# Fitting a nanobody to the helical face of an OmpA-like domain

The nanobody in this study covered a largely helical surface of an OmpA-like domain-containing protein from Pseudomonadota, where arginines lie among nonpolar side chains. All structures and binding effects described here were computed, and however reasonable they look, none was measured.

Target sequence: MTPTGRTRIDNTLAELKSSGIRLRSISIVGHTDPIGSLEFNQRLSVARANSVRDYLVAQGVPANIIQTEGRGPSELKVTEADCRAQGKAKNRTALIACYEPNRRVDIRAAGEQGG

Starting nanobody: EVQLVESGGGLVQAGESLRLSCAASGSISGILDMGWYRQPPGKQREGVAAILFAGDTAYAESVKGRFAISKANAKNTVYLQMNSLRPEDTAVYYCKVVQGSSSYWGQGTQVTVSS

Backbone model:
């Protein structure tokens, strides 16, 4: 499941604020599908992670607890082999659709309860 | 569901400029990124440029410095300014929008750059 909408990020942030958890770190990792060049996909994955970071900073999260990374297509949820095994690689359009779950941003937050 | 309307393609001479537009409409809340991909004759579709919801951008190396992506948030429209066009930029250019776990593609607009 890809945390891709601002609404989902907003809900997560609101829950963290209401829980009394003092955030220590946030790790944001961007990912892509394998369509296109590795070079563009690396750049896109970094940009995705950075955009989430920039949004969180605008919402009041300190920038110094946020780490971002792009991993391009190196950690696929759905591979070409998976798509072929499911009969979803019969043409390029079907394969592109099958790769959809790979386009995602993973967000992990760690914190401590106050005291 | 998101509908995409592309415009701005055409035939130009090398060294000239074009500006592509892609307007998104329909259920547009939560759009994470918008971008442009292209498919040159006889080649696979490749990424060109993307702009993320917080404004971060990514470019393929082959277009960096010549192409600029921008967005008009009030219109939910993304633009690709293509300067110093070369014959190798000839392709069908596709607008892509990512919303949640879904992506939507435009129908494509032909850009042809003659020498």
């Amino acid at each position: 499941m890809t945390p891709t909408g601002r609404t989902r990020i907003d809900n997560t942030l609101a829950e963290l604020k209401s829980s009394g958890i003092r955030l220590r770190s946030i790790s944001i990792v961007g990912h892509t599908d394998p369509i296109g060049s590795l070079e563009f996909n690396q750049r896109l994955s970094v940009a995705r992670a950075n955009s989430v970071r920039d949004y969180l900073v605008a919402q009041g999260v300190p920038a110094n607890i946020i780490q971002t990374e792009g991993r391009g297509p190196s950690e696929l949820k759905v591979t070409e082999a998976d798509c072929r095994a499911q009969g979803k690689a019969k043409n390029r359009t079907a394969l592109i659709a099958c790769y959809e779950p790979n386009r995602r941003v993973d967000i992990r937050a760690a914190g401590e309860q106050g005291g | 569901e998101v509908q995409l309307v592309e415009s701005g393609g055409g035939l130009v001479q090398a060294g000239e400029s074009l500006r592509l537009s892609c307007a998104a409409s329909g259920s547009i809340s939560g759009i994470l990124d918008m971008g442009w991909y292209r498919q040159p004759p006889g080649k696979q579709r490749e990424g060109v440029a993307a702009i993320l919801f917080a404004g971060d951008t990514a470019y393929a190396e082959s277009v960096k410095g010549r192409f600029a992506i921008s967005k008009a948030n009030a219109k939910n429209t993304v633009y690709l300014q293509m300067n110093s066009l070369r014959p190798e930029d000839t392709a069908v250019y596709y607008c892509k929008v990512v919303q949640g776990s879904s992506s939507y593609w435009g129908q494509g607009t032909q850009v042809t750059v003659s020498s």

Residues are numbered sequentially along each chain, without an antibody numbering scheme. Each round mutated the best nanobody so far, called the reference, and was compared with it.

## CDR2 and CDR3 over the target's helices

The first round made F53→W in CDR2, and the mutant was expected to be a weaker binder. The phenylalanine had rested against target R6, S51, V52 and Y55, whereas with tryptophan no reliable binding position emerged. The larger ring may not have fitted, and the starting design remained the reference.

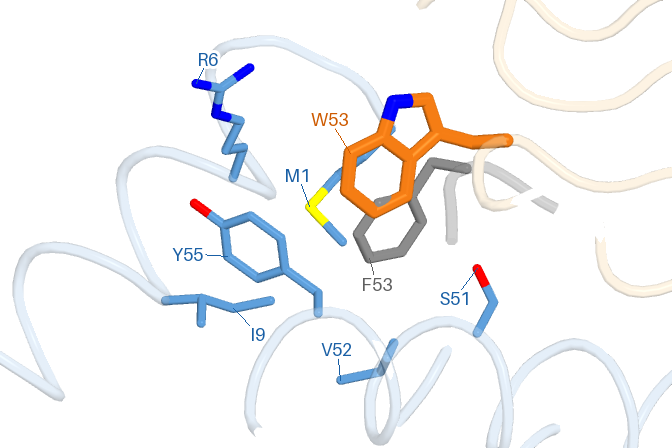
F53→W near target R6, S51, V52 and Y55, with the old side chain gray, the new one orange and target residues blue, as in all close-ups. Throughout, dashed lines are the polar contacts of just the one model drawn; a bond that most other predictions lack is treated as absent in the text.

With V98→L in CDR3, predicted binding was improved. Valine had only grazed target R103, but leucine packed against it, probably because the longer side chain could reach the arginine's hydrocarbon stem. Binder S101 gained a backbone hydrogen bond to R103, while binder S103 lost its hydrogen bond there, and binder K96 no longer lay near that like charge. L98 was carried forward.

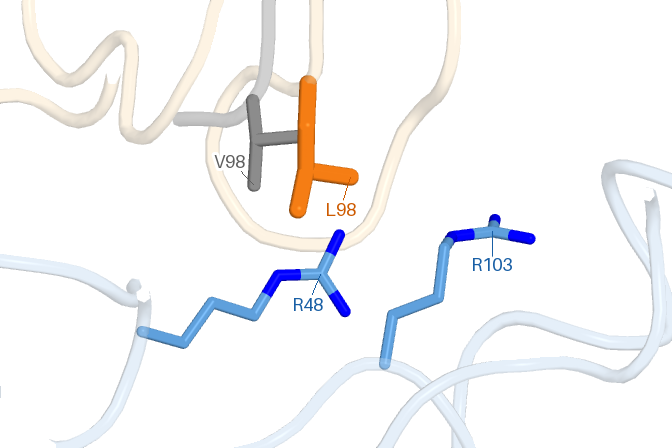
V98→L with target R48 and R103.

L52→M in CDR2 came out ahead in the prediction. Methionine retained leucine's contacts with target A47, R48 and S51 and added L44, suggesting that a flexible nonpolar chain suited this helix. Binder S103 regained its hydrogen bond to target R103, and binder D56 lost one to the backbone of target S51. M52 joined the reference.

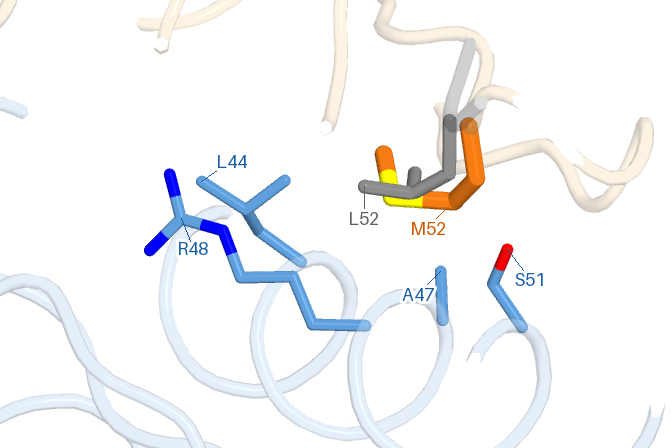
L52→M beside target L44, A47, R48 and S51.

Y59→T, also in CDR2, left predicted binding essentially unchanged. Both residues hydrogen-bonded to target R43 through their backbone, which may explain why the side chain mattered little. Tyrosine stayed.

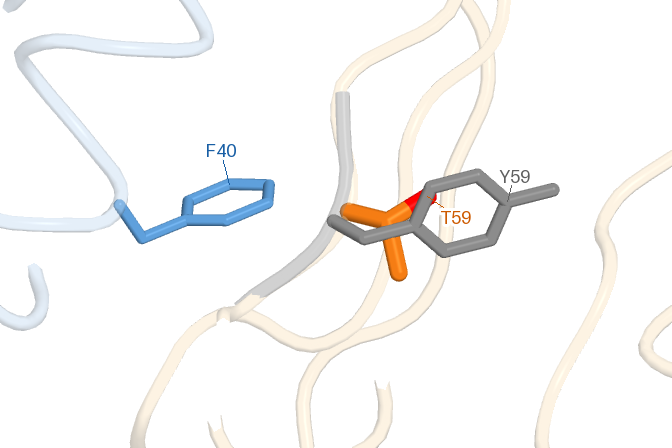
Y59→T near target F40.

The next round combined F53→L, A58→L and Y59→M in CDR2 with K96→D in CDR3, and the calculation favored the set. Binder A58 had contacted only target R43, whereas leucine also reached the hydrophobic F40 and L44. Binder K96 had sat near the like charge of target R48, while aspartate packed against target R103 and formed a salt bridge with it. M59 kept the backbone bond to R43. F53, by then resting on target M1, gave way to a leucine that just brushed target S51.

The nanobody also shifted, bringing its framework R45 onto target I35 and I96 and away from the positive R92. Its L98 met target R48, while its M52 left target L44 and its A54 left target S51. Better packing and charge matching plausibly helped, but no single mutation could be credited. All four were kept.

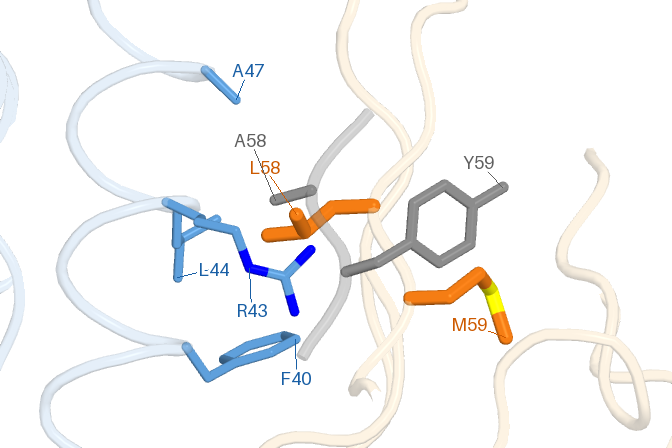
A58→L and Y59→M with target F40, R43, L44 and A47.

## Around target R48 and F40

D33→M in CDR1 was expected to give a far weaker binder. Aspartate had formed a salt bridge with target R48; methionine packed against A47, R48 and S51 but could not pair with the charge. The nanobody moved, gaining contacts with target Y55 and V105 but losing the bridge from its D96 to target R103 and the packing of its R45 on target I35. The new contacts apparently could not replace the ion pairs, and D33 was retained.

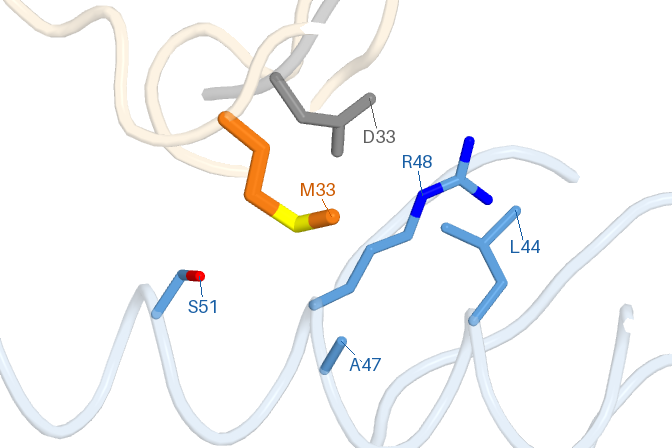
D33→M facing target L44, A47, R48 and S51.

The calculation made little distinction between L58→F in CDR2 and the reference. The ring added target A47 to leucine's contacts with F40, R43 and L44. Leucine, which seemed to cover the patch adequately already, stayed.

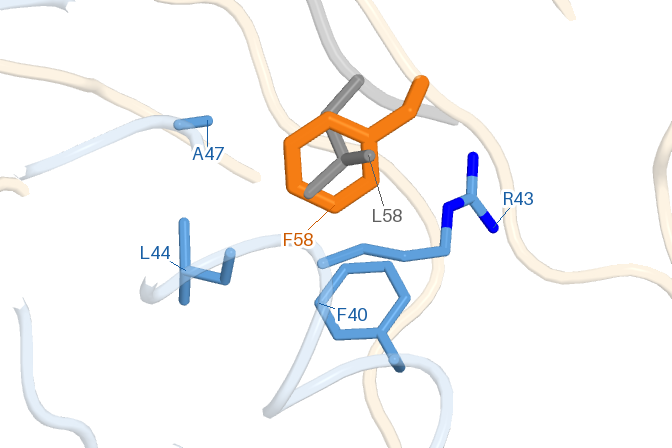
L58→F against target F40, R43, L44 and A47.

## CDR3 beside target R8, E100 and R103

After S101→D, predicted binding was about the same. Serine had lain at the fringe of target R8 and E100, and aspartate packed against R8 and formed a salt bridge. An ion pair at the rim may only just repay the cost of displacing water. The mutation was not kept.

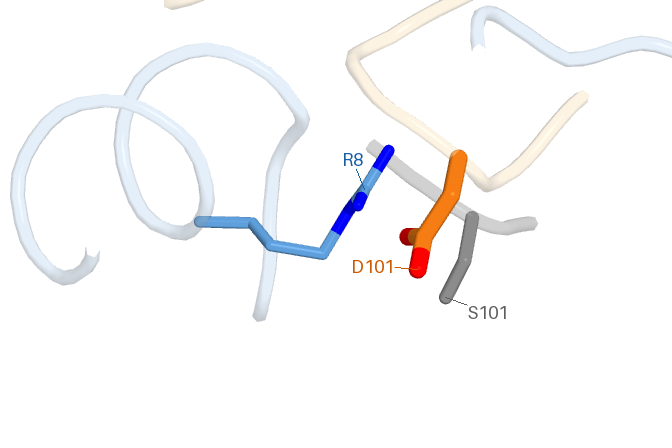
S101→D with target R8.

S103→N was inferior by the score. Like serine, asparagine made a backbone hydrogen bond to target E100 and both packed on and hydrogen-bonded to target R103. It added packing on E100, but binder D96 stopped packing against R103. The larger amide may have crowded this polar cluster, and serine remained.

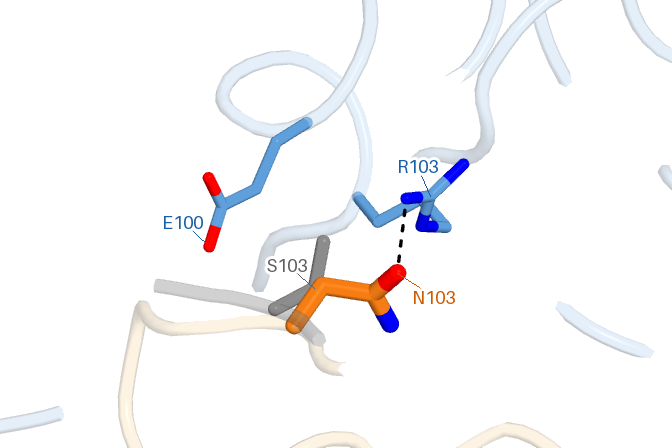
S103→N between target E100 and R103.

## The CDR loops around target A47 and R48

Predicted binding was sharply reduced by M52→Q in CDR2. Methionine had packed on target A47 and S51; glutamine kept the A47 contact and hydrogen-bonded to S51 instead. Binder D96 lost its packing and salt bridge with target R103, and binder S103 lost its packing there too. Since leucine and methionine had both been accommodated, the site probably preferred a nonpolar group. M52 stayed.

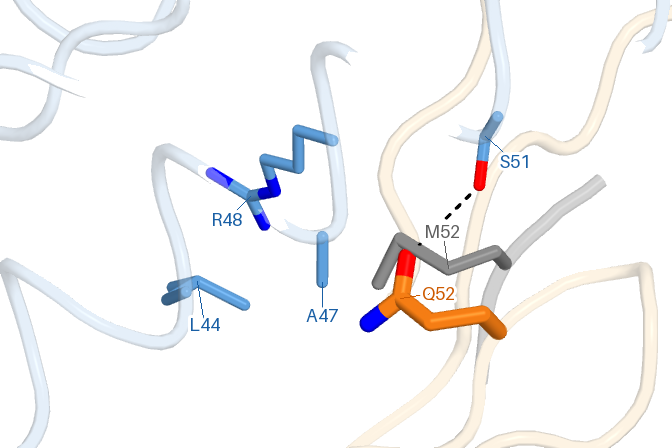
M52→Q beside target L44, A47, R48 and S51.

A round combining S29→A in CDR1, A50→N and L58→F in CDR2, and L98→R in CDR3 came out far behind in the prediction. In the reference, binder S29 had rested on target T4, A50 had skimmed target L44, L58 had covered the F40 patch and L98 had packed on target R48. The mutant could not be placed reliably on the target. An arginine facing R48 was a plausible problem, and F58 alone had been tolerated, but the cause was not isolated. The set was discarded.

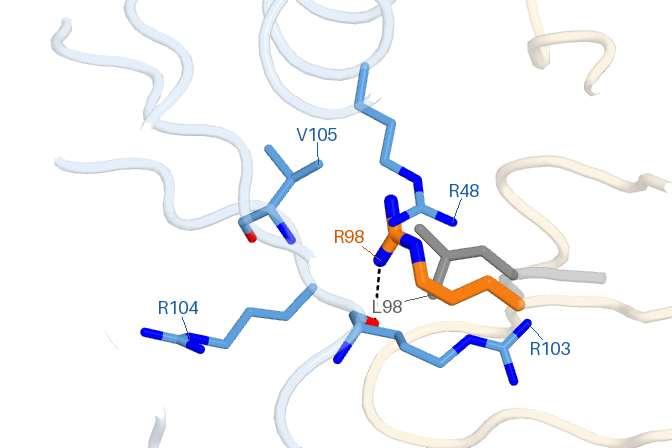
L98→R with target R48, R103, R104 and V105.

## CDR1 and CDR3 near the target's N-terminus

G30→F in CDR1 was superior by the score. Glycine had made only glancing contact with target T4 and G5, while phenylalanine packed against R6 and Y55. An aromatic ring pairs well with both arginine and tyrosine, and it probably covered surface that had been unused. This design became the reference.

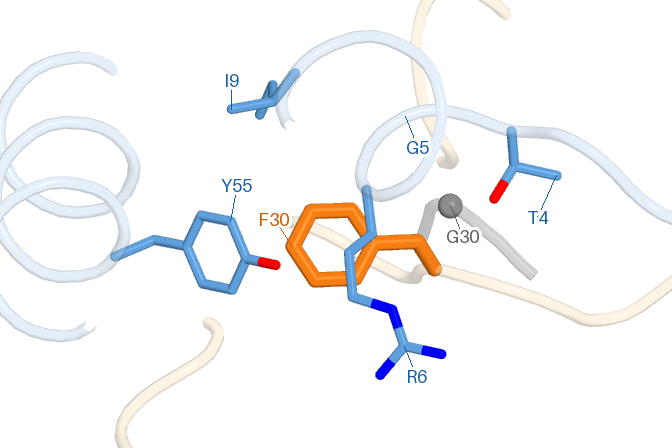
G30→F among target T4, G5, R6, I9 and Y55.

G100→S in CDR3 came out level in the prediction. A faint contact with target G5 gave way to equally faint ones with T7 and I9, and binder F30 picked up packing on I9. Neither residue at position 100 engaged the target much, and glycine was retained.

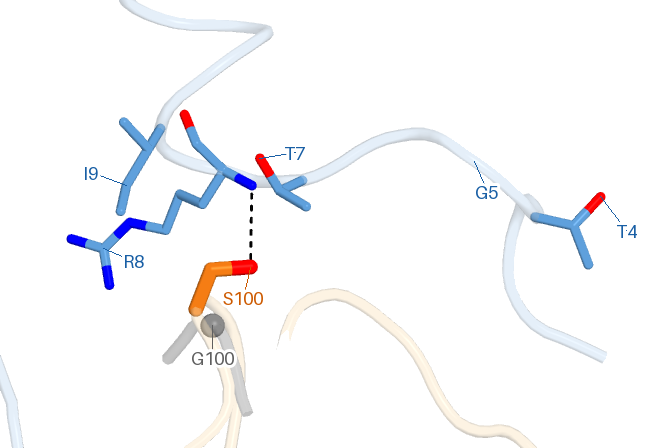
G100→S near target T4, G5, T7, R8 and I9.

Further along CDR3, S102→G was neither favored nor disfavored by the calculation. Both residues only brushed target E100, so the hydroxyl probably contributed little. The reference stood.

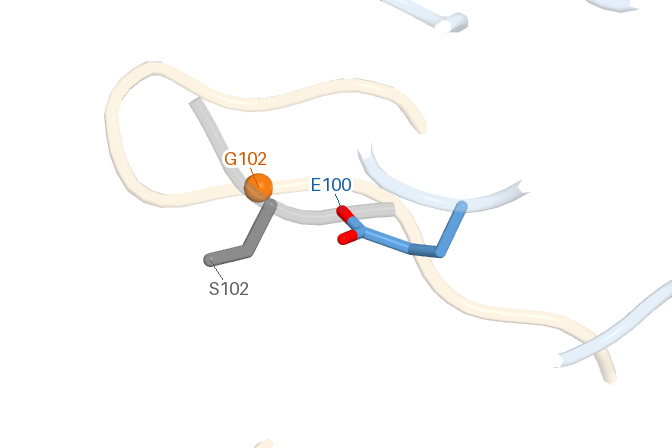
S102→G with target E100.

S101→R made no clear difference to predicted binding. In place of serine's marginal contacts with target R8 and E100, arginine put a like charge near R8. Because aspartate had been equally neutral, this position was probably too exposed to water for charge to matter. Serine stayed.

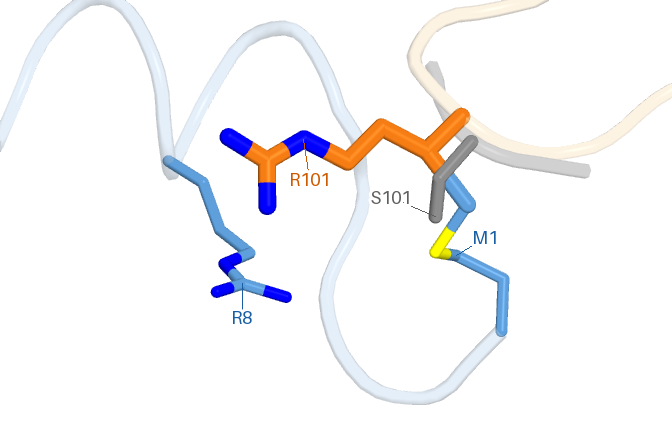
S101→R near target M1 and R8.

With S29→D in CDR1, the nanobody was expected to bind about as well as before. The residue's packing moved from target T4 to R6 without forming a salt bridge, and binder F30 gained contact with target I9. The exchange apparently offered no net benefit and was not adopted.

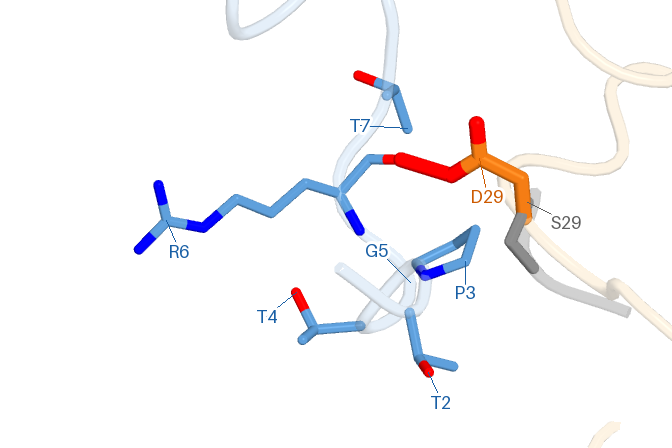
S29→D alongside target residues T2 through T7.

## The interface as a whole

The best design carried G30→F, L52→M, F53→L, A58→L, Y59→M, K96→D and V98→L. It was far superior to the start by the score, and its interface was modelled with confidence.

Final nanobody: EVQLVESGGGLVQAGESLRLSCAASGSISFILDMGWYRQPPGKQREGVAAIMLAGDTLMAESVKGRFAISKANAKNTVYLQMNSLRPEDTAVYYCDVLQGSSSYWGQGTQVTVSS

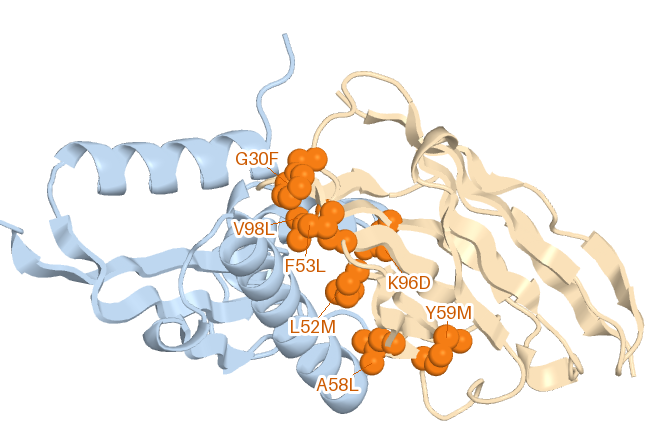
The final complex, with the target pale blue, the binder pale orange and side chains that differ from the start shown as orange spheres.

The predictions favored nonpolar coverage of the target's helices: an aromatic at binder position 30 against R6 and Y55, methionine at 52 against A47 and S51, leucine or phenylalanine at 58 over F40, R43 and L44, and leucine at 98 beside R48. The binder's framework completed the surface, with Q44 on target R92 and with R45 and W105 on target I96.

Among polar contacts, they favored aspartate at binder position 33 to pair with target R48, and a small serine at 103 to bond with target E100 and R103. Aspartate at 96 was less certain, since it arrived with other mutations and its salt bridge was absent from the final model. Binder position 59 worked through its backbone, while 29 and 100 to 102 tolerated the single mutations tried.

The changes to avoid, by these predictions, were removing the charge at binder position 33, placing a polar amide at 52, and enlarging 53 to tryptophan or 103 to asparagine.